The target was a DNA-binding response regulator from Micrococcales.

Target sequence: MNPHLQLPALSERETEVLQQLGRGKSNAEIAHALHLAPGTVKIHLGSIMAKWDVRDRVQVVLLAAKAGLIRLS

Starting binder: SEHAARLARAALREMRERIQEYRERGELPPEERRAALRRMRRNLPLSVELLEILYRQSPSPEIRRILRQGRRLYRRVVAAAEEAEAAAQ

Modelled complex:
Amino acid sequence: MNPHLQLPALSERETEVLQQLGRGKSNAEIAHALHLAPGTVKIHLGSIMAKWDVRDRVQVVLLAAKAGLIRLS
Amino acid sequence: SEHAARLARAALREMRERIQEYRERGELPPEERRAALRRMRRNLPLSVELLEILYRQSPSPEIRRILRQGRRLYRRVVAAAEEAEAAAQ
Repeated sequence: MNPHLQLPALSERETEVLQQLGRGKSNAEIAHALHLAPGTVKIHLGSIMAKWDVRDRVQVVLLAAKAGLIRLS
Repeated sequence: SEHAARLARAALREMRERIQEYRERGELPPEERRAALRRMRRNLPLSVELLEILYRQSPSPEIRRILRQGRRLYRRVVAAAEEAEAAAQ
């Protein structure tokens, strides 16, 4: 984690969703990869957004990359 | 990488969706229009920042085109916001 950027901790399932999101997957693709219902993925993304106080999935990806939680390349 | 291109396409799609949602609200009272444009002006740069990072880390013609499009969309929102603010004076 970037020591200058502190983010509330994610659950195990939220972390799995975040990793797939960093690979550019859609909600349907994430649901398939993690064996979840599509609505469940939307709930996890909503939880991440609420925890990190961001408004959309692009902001989730940006913050995660800045914090070192995912790699973009 | 394939991940960077997928993310770049998603970021541009999100920018277009935010702008389209604004357009679908139709004619707005002047103050509501200014507020909507200020919100987009505050939020769209995050998408452009992601595109810039993706291009720097994974340069490709596709990501370059997407970044140019994202920058153009943002500049149009800024111009509209500035016009709306000037009209209020």

All structures and binding outcomes here were computed, and none was checked by experiment.

## Mutant 1

We began with His3Glu/Leu50Ile/Gln57Arg in the binder. His3 had rested against target Arg23, Leu50 against Val58 and Val61, and Gln57 had grazed Leu72 and Ser73. The mutant ranked worse than the starting design, which remained our baseline. It had no reliable docking position, and no single substitution could be blamed.

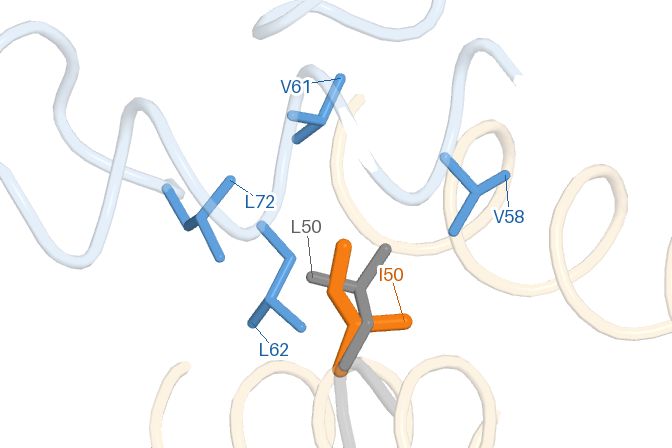
Leu50Ile near target Val58 and Val61, with the old side chain gray, the new one orange and target residues blue. Dashes in these pictures mark polar contacts in a single prediction; the description keeps to bonds found in a majority of the models.

## Mutant 2

Next came Leu7Gln, where the leucine had nestled against target Gly22, Gly24 and Val61. This was predicted to diminish binding. The binder's placement became uncertain, perhaps because a polar amide suited this nonpolar spot poorly.

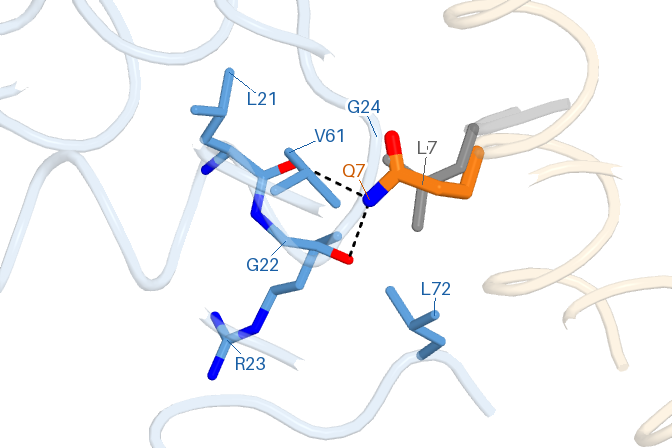
Leu7Gln near target Gly22, Gly24 and Val61.

## Mutant 3

Gln57His altered a residue that only brushed target Leu72 and Ser73. The ranking hardly moved, and we kept the baseline. Histidine just reached Ser73, suggesting that this edge contributed little.

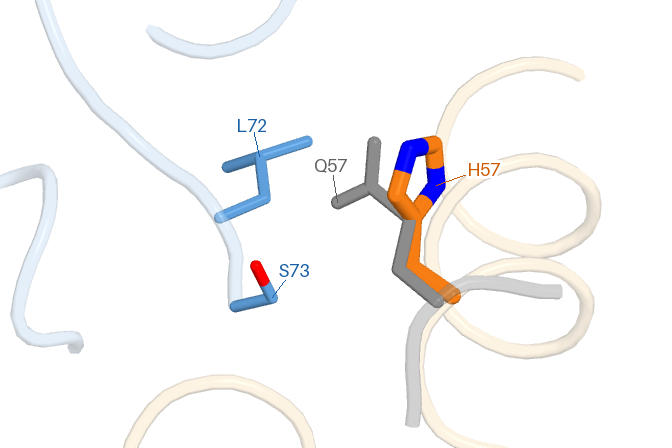
Gln57His beside target Leu72 and Ser73.

## Mutant 4

Ile53 had lightly touched target Leu62 and Leu72, and Ile53His made it polar. The mutant ranked worse, with no convincing complex. Such faint contacts did not explain why, though the nearby leucines may have favored a hydrophobic neighbor.

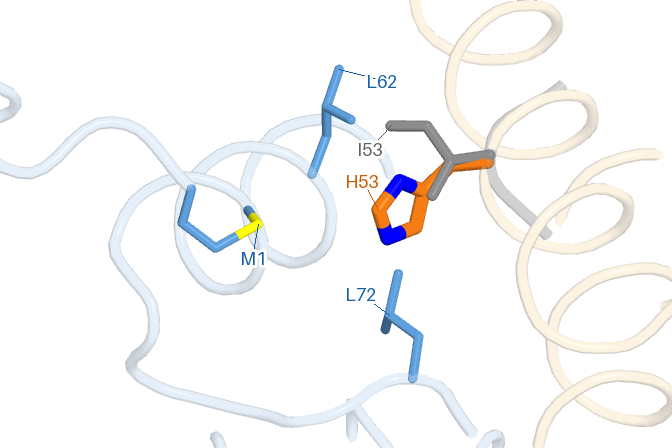
Ile53His near target Leu62 and Leu72.

## Mutant 5

His3Glu/Arg6Glu put acids on the first helix. His3 had leaned on target Arg23, while Arg6 had packed against Gly24, hydrogen-bonded to its backbone and formed a salt bridge with Glu29. Predicted binding diminished sharply, and docking became unreliable. Glutamate at 6 could not donate that hydrogen bond and would probably repel Glu29, although His3Glu may also have contributed.

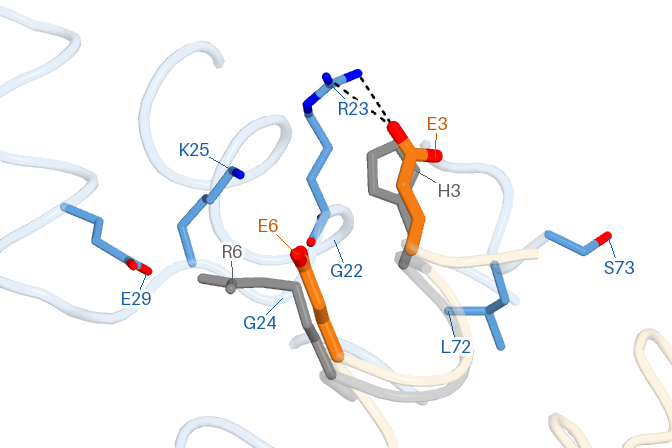
His3Glu/Arg6Glu near target Arg23, Gly24 and Glu29.

## Mutant 6

Arg6Tyr/Arg39Ala/Ser47Asp replaced the same partner of target Gly24 and Glu29, along with Arg39, near the like-charged Arg55, and Ser47, which skimmed Val58. This ranked far worse and gave no dependable pose. Losing the Arg6 salt bridge was again plausible as a cause, as was placing an acid near target Asp56.

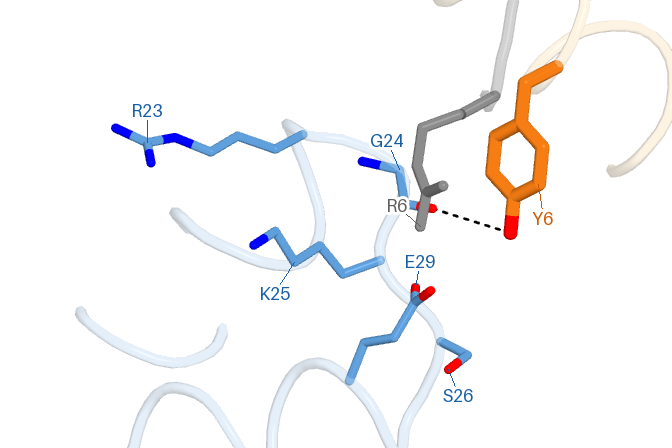
Arg6Tyr near target Gly24 and Glu29.

## Mutant 7

In Asn43His/Leu46Val, the asparagine had scarcely reached target Arg55 and Gln59, and the leucine had packed against Gln59 and Leu62. Predicted binding was essentially unchanged, so the baseline stood. His43 lay against Arg55 and hydrogen-bonded to it, and binder Arg39 no longer crowded that arginine. The smaller Val46 lost Leu62, so gains and losses may have canceled.

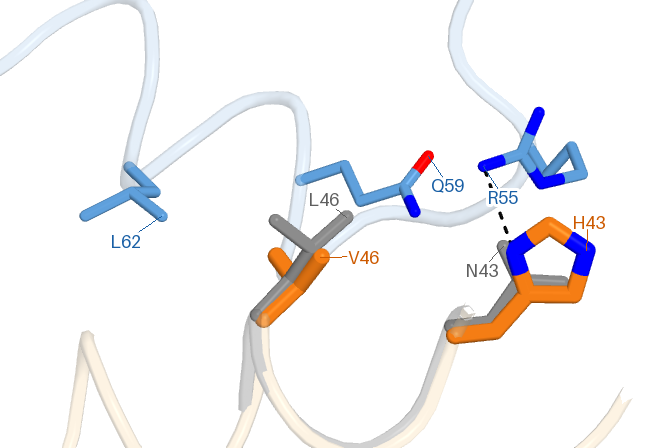
Asn43His/Leu46Val near target Arg55, Gln59 and Leu62.

## Mutant 8

His3Ala/Asn43Asp changed the histidine on target Arg23 and the asparagine at the fringe of Arg55 and Gln59. The pair was predicted to boost binding and became the baseline. Ala3 still touched Arg23, while Asp43 made a salt bridge with Arg55 and a hydrogen bond to Gln59. Binder Arg39 no longer sat close to Arg55. Charge pairing was the likely benefit, though neither substitution was tested alone.

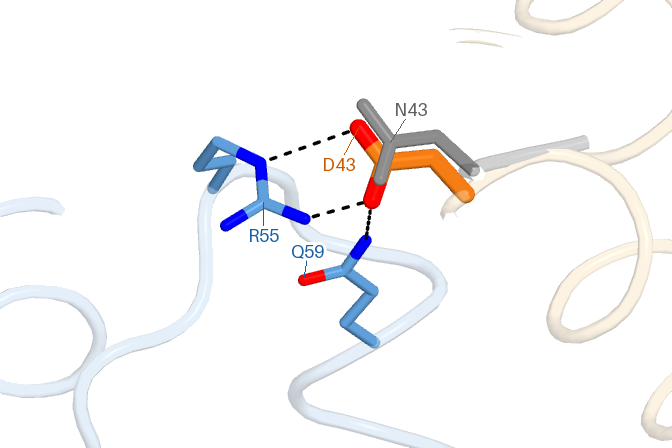
Asn43Asp beside target Arg55 and Gln59.

## Mutant 9

Ser47Lys/Leu50Met lengthened two side chains: the serine had grazed target Val58, and the leucine had covered Val58 and Val61. The result ranked worse. Yet Lys47 packed against Val58 and paired with Asp56, and Met50 added Leu62 to the leucine's contacts. These gains left the decline unexplained, although ordering flexible side chains can carry a cost.

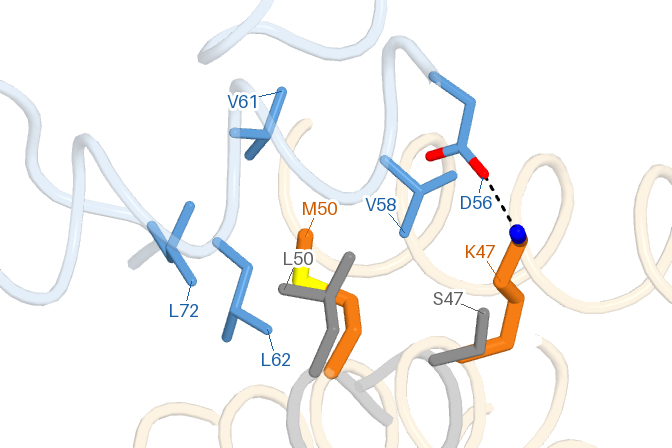
Ser47Lys/Leu50Met near target Asp56, Val58, Val61 and Leu62.

## Mutant 10

Glu14Asp/Leu54Ala shortened two instead. In this baseline, Glu14 lay against target Arg57 and near the like-charged Asp56, while Leu54 rested on Leu72. Together they were predicted to diminish binding greatly. Asp14 merely brushed Val58, as Ala54 did Leu72. Binder Leu7 and Ile53 now met Leu72, but apparently could not compensate for the lost packing.

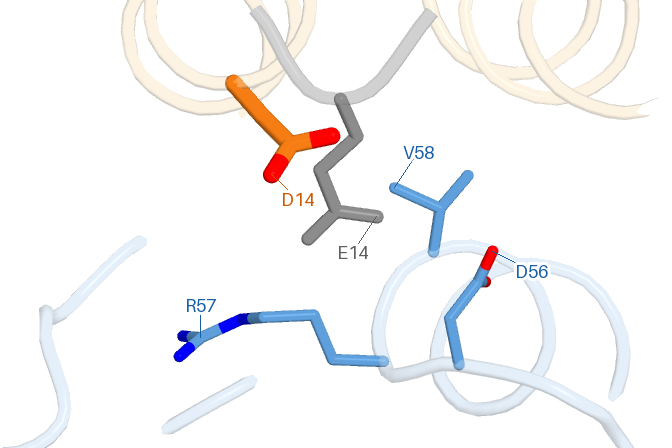
Glu14Asp near target Asp56, Arg57 and Val58.

## Mutant 11

We then tried Leu7Ile/Asp43Ala/Leu46Ile. Leu7 had contacted target Gly24 and Val61, Asp43 had bonded to Arg55 and Gln59, and Leu46 had touched Gln59 and Leu62. This mutant ranked below the baseline. Ile7 traded Val61 for Gly22, Ala43 made no lasting contact, and Ile46 lost Leu62. The missing salt bridge could have mattered, as could the shorter reach of side chains branching near the backbone.

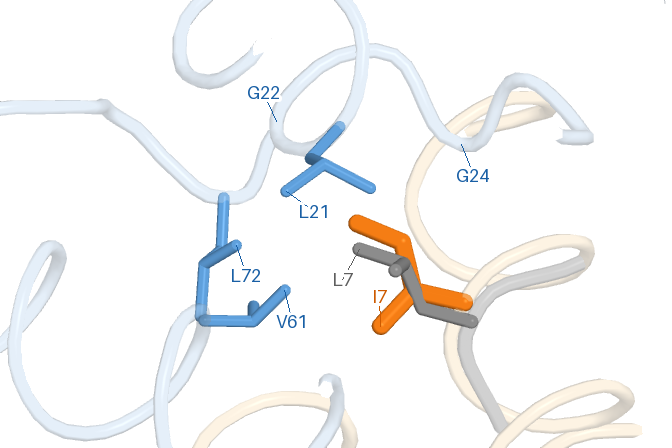
Leu7Ile near target Gly22, Gly24 and Val61.

## Mutant 12

Leu50Tyr swapped the leucine on target Val58 and Val61 for an aromatic ring. It ranked far worse, and no trustworthy pose emerged. The ring and its hydroxyl were probably too bulky or polar for this patch.

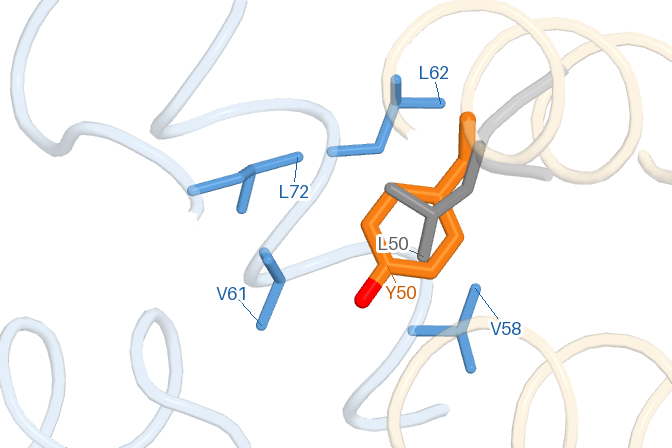
Leu50Tyr near target Val58 and Val61.

## Mutant 13

Leu50Lys offered those same target valines a charge in place of leucine. Predicted binding diminished steeply, again without a settled pose. Burying a charge against hydrocarbon is costly, so both this and the tyrosine result pointed toward a modestly sized, nonpolar residue.

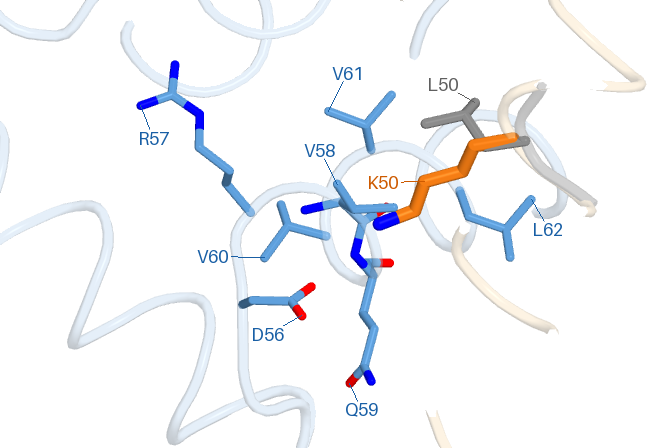
Leu50Lys, laid onto the baseline's pose, near target Val58, Val61 and Leu62.

## Mutant 14

Ala11Ile/Ser47Tyr/Leu50Ile surrounded target Val58, which Ala11 and Ser47 had grazed and which Leu50 had covered along with Val61. The combination ranked far worse. Tyr47 packed against Val58 and hydrogen-bonded to Asp56, but Ile50 exchanged Val61 for Leu62, and Ile11 found no stable partner. Binder Ala3, Arg6 and Leu7 lost their packing against Arg23, Gly24 and Val61, respectively, suggesting that added bulk had displaced the first helix.

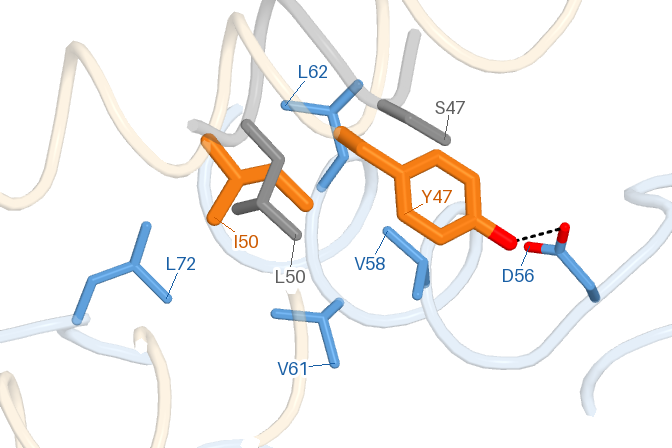
Ser47Tyr/Leu50Ile near target Asp56, Val58, Val61 and Leu62.

## Mutant 15

Arg18Tyr/Ser47Ala/Gln57Arg changed residues in only faint contact with the target: Arg18 with Asp56, Ser47 with Val58, and Gln57 with Leu72 and Ser73. The mutant ranked better and became the baseline. Tyr18 packed against target Arg55, and binder Arg42 no longer lay near that like charge, while positions 47 and 57 stayed marginal. Aromatic rings often sit well against arginine, making Tyr18 a plausible but unproven source of the gain.

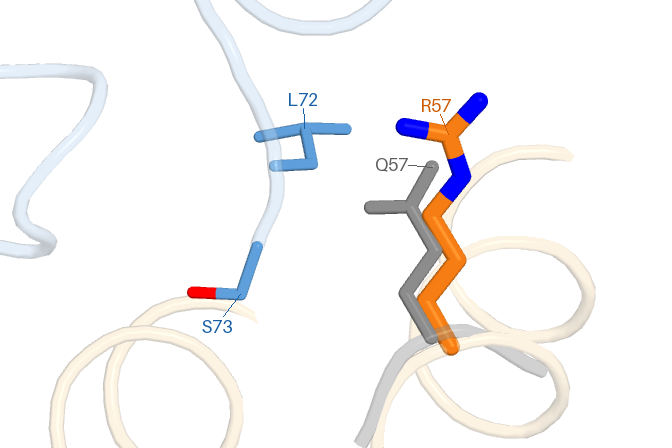
Gln57Arg beside target Leu72 and Ser73.

## Mutant 16

Glu49Arg reversed the charge of a residue that had packed against target Leu62 and formed a salt bridge with Lys66. It was predicted to diminish binding severely. No reliable complex remained, most likely because attraction to Lys66 had become repulsion.

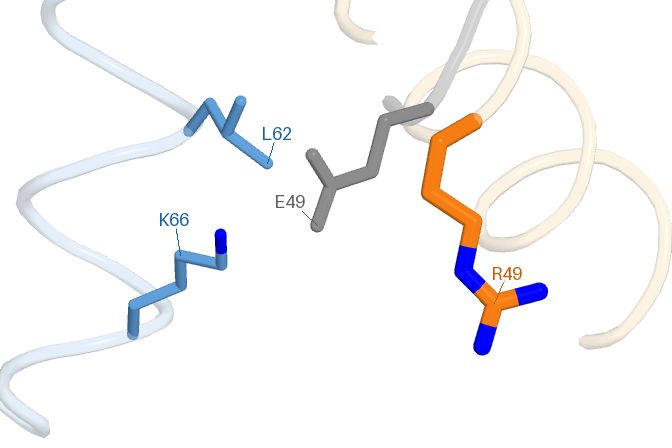
Glu49Arg, laid onto the baseline's pose, near target Leu62 and Lys66.

## Mutant 17

Glu14Lys also reversed a charge, on a residue now resting against target Val58 and close to the acidic Asp56. This was predicted to boost binding greatly, and we carried it forward. Lys14 packed against Asp56 and Val58, though without a salt bridge. Binder Tyr18 left Arg55 to hydrogen-bond with Asp56, while Arg42 came against Arg55 despite their like charges. Relieving repulsion while retaining a long side chain probably helped, consistent with the poor showing of the mutant carrying the shorter, still acidic Asp14.

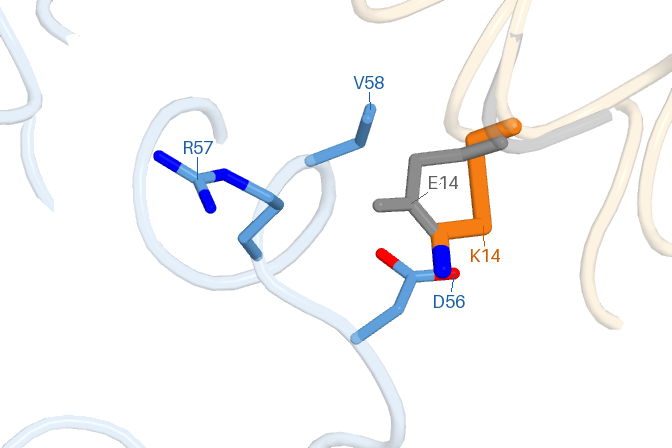
Glu14Lys near target Asp56, Arg57 and Val58.

## What the predictions favored

The best design carried His3Ala/Glu14Lys/Arg18Tyr/Asn43Asp/Ser47Ala/Gln57Arg. It ranked far better than the start, with a confidently predicted interface.

Final binder: SEAAARLARAALRKMREYIQEYRERGELPPEERRAALRRMRRDLPLAVELLEILYRRSPSPEIRRILRQGRRLYRRVVAAAEEAEAAAQ

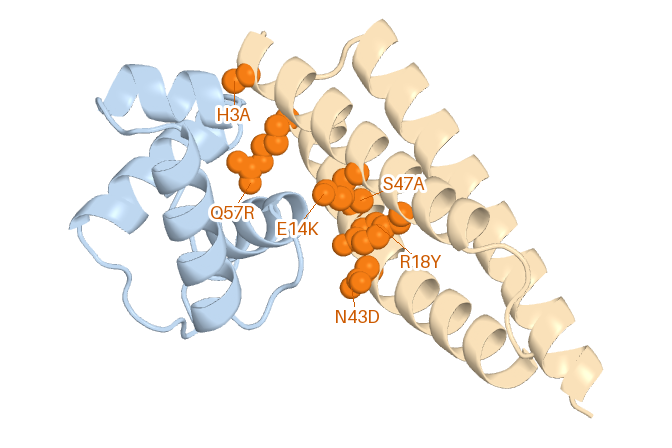
The final complex, with the target pale blue, the binder pale orange and the substituted side chains as orange spheres.

The predictions favored a nonpolar center, with binder leucines at 7, 46, 50 and 54 covering target Val58, Val61, Leu62 and Leu72. Around it they favored complementary charges: binder Arg6 by target Glu29 and the Gly24 backbone, Asp43 by Arg55 and Gln59, Glu49 by Lys66, and Lys14 by Asp56, where Tyr18 added a hydrogen bond. Small residues appeared to suit binder positions 11 and 47, though that evidence came from combined substitutions, and positions 3 and 57 seemed to allow some variation.

The predictions argued against polar replacements at binder positions 7 and 53, a ring or charge at 50, extra bulk around target Val58, and like charges facing target Glu29, Asp56 or Lys66.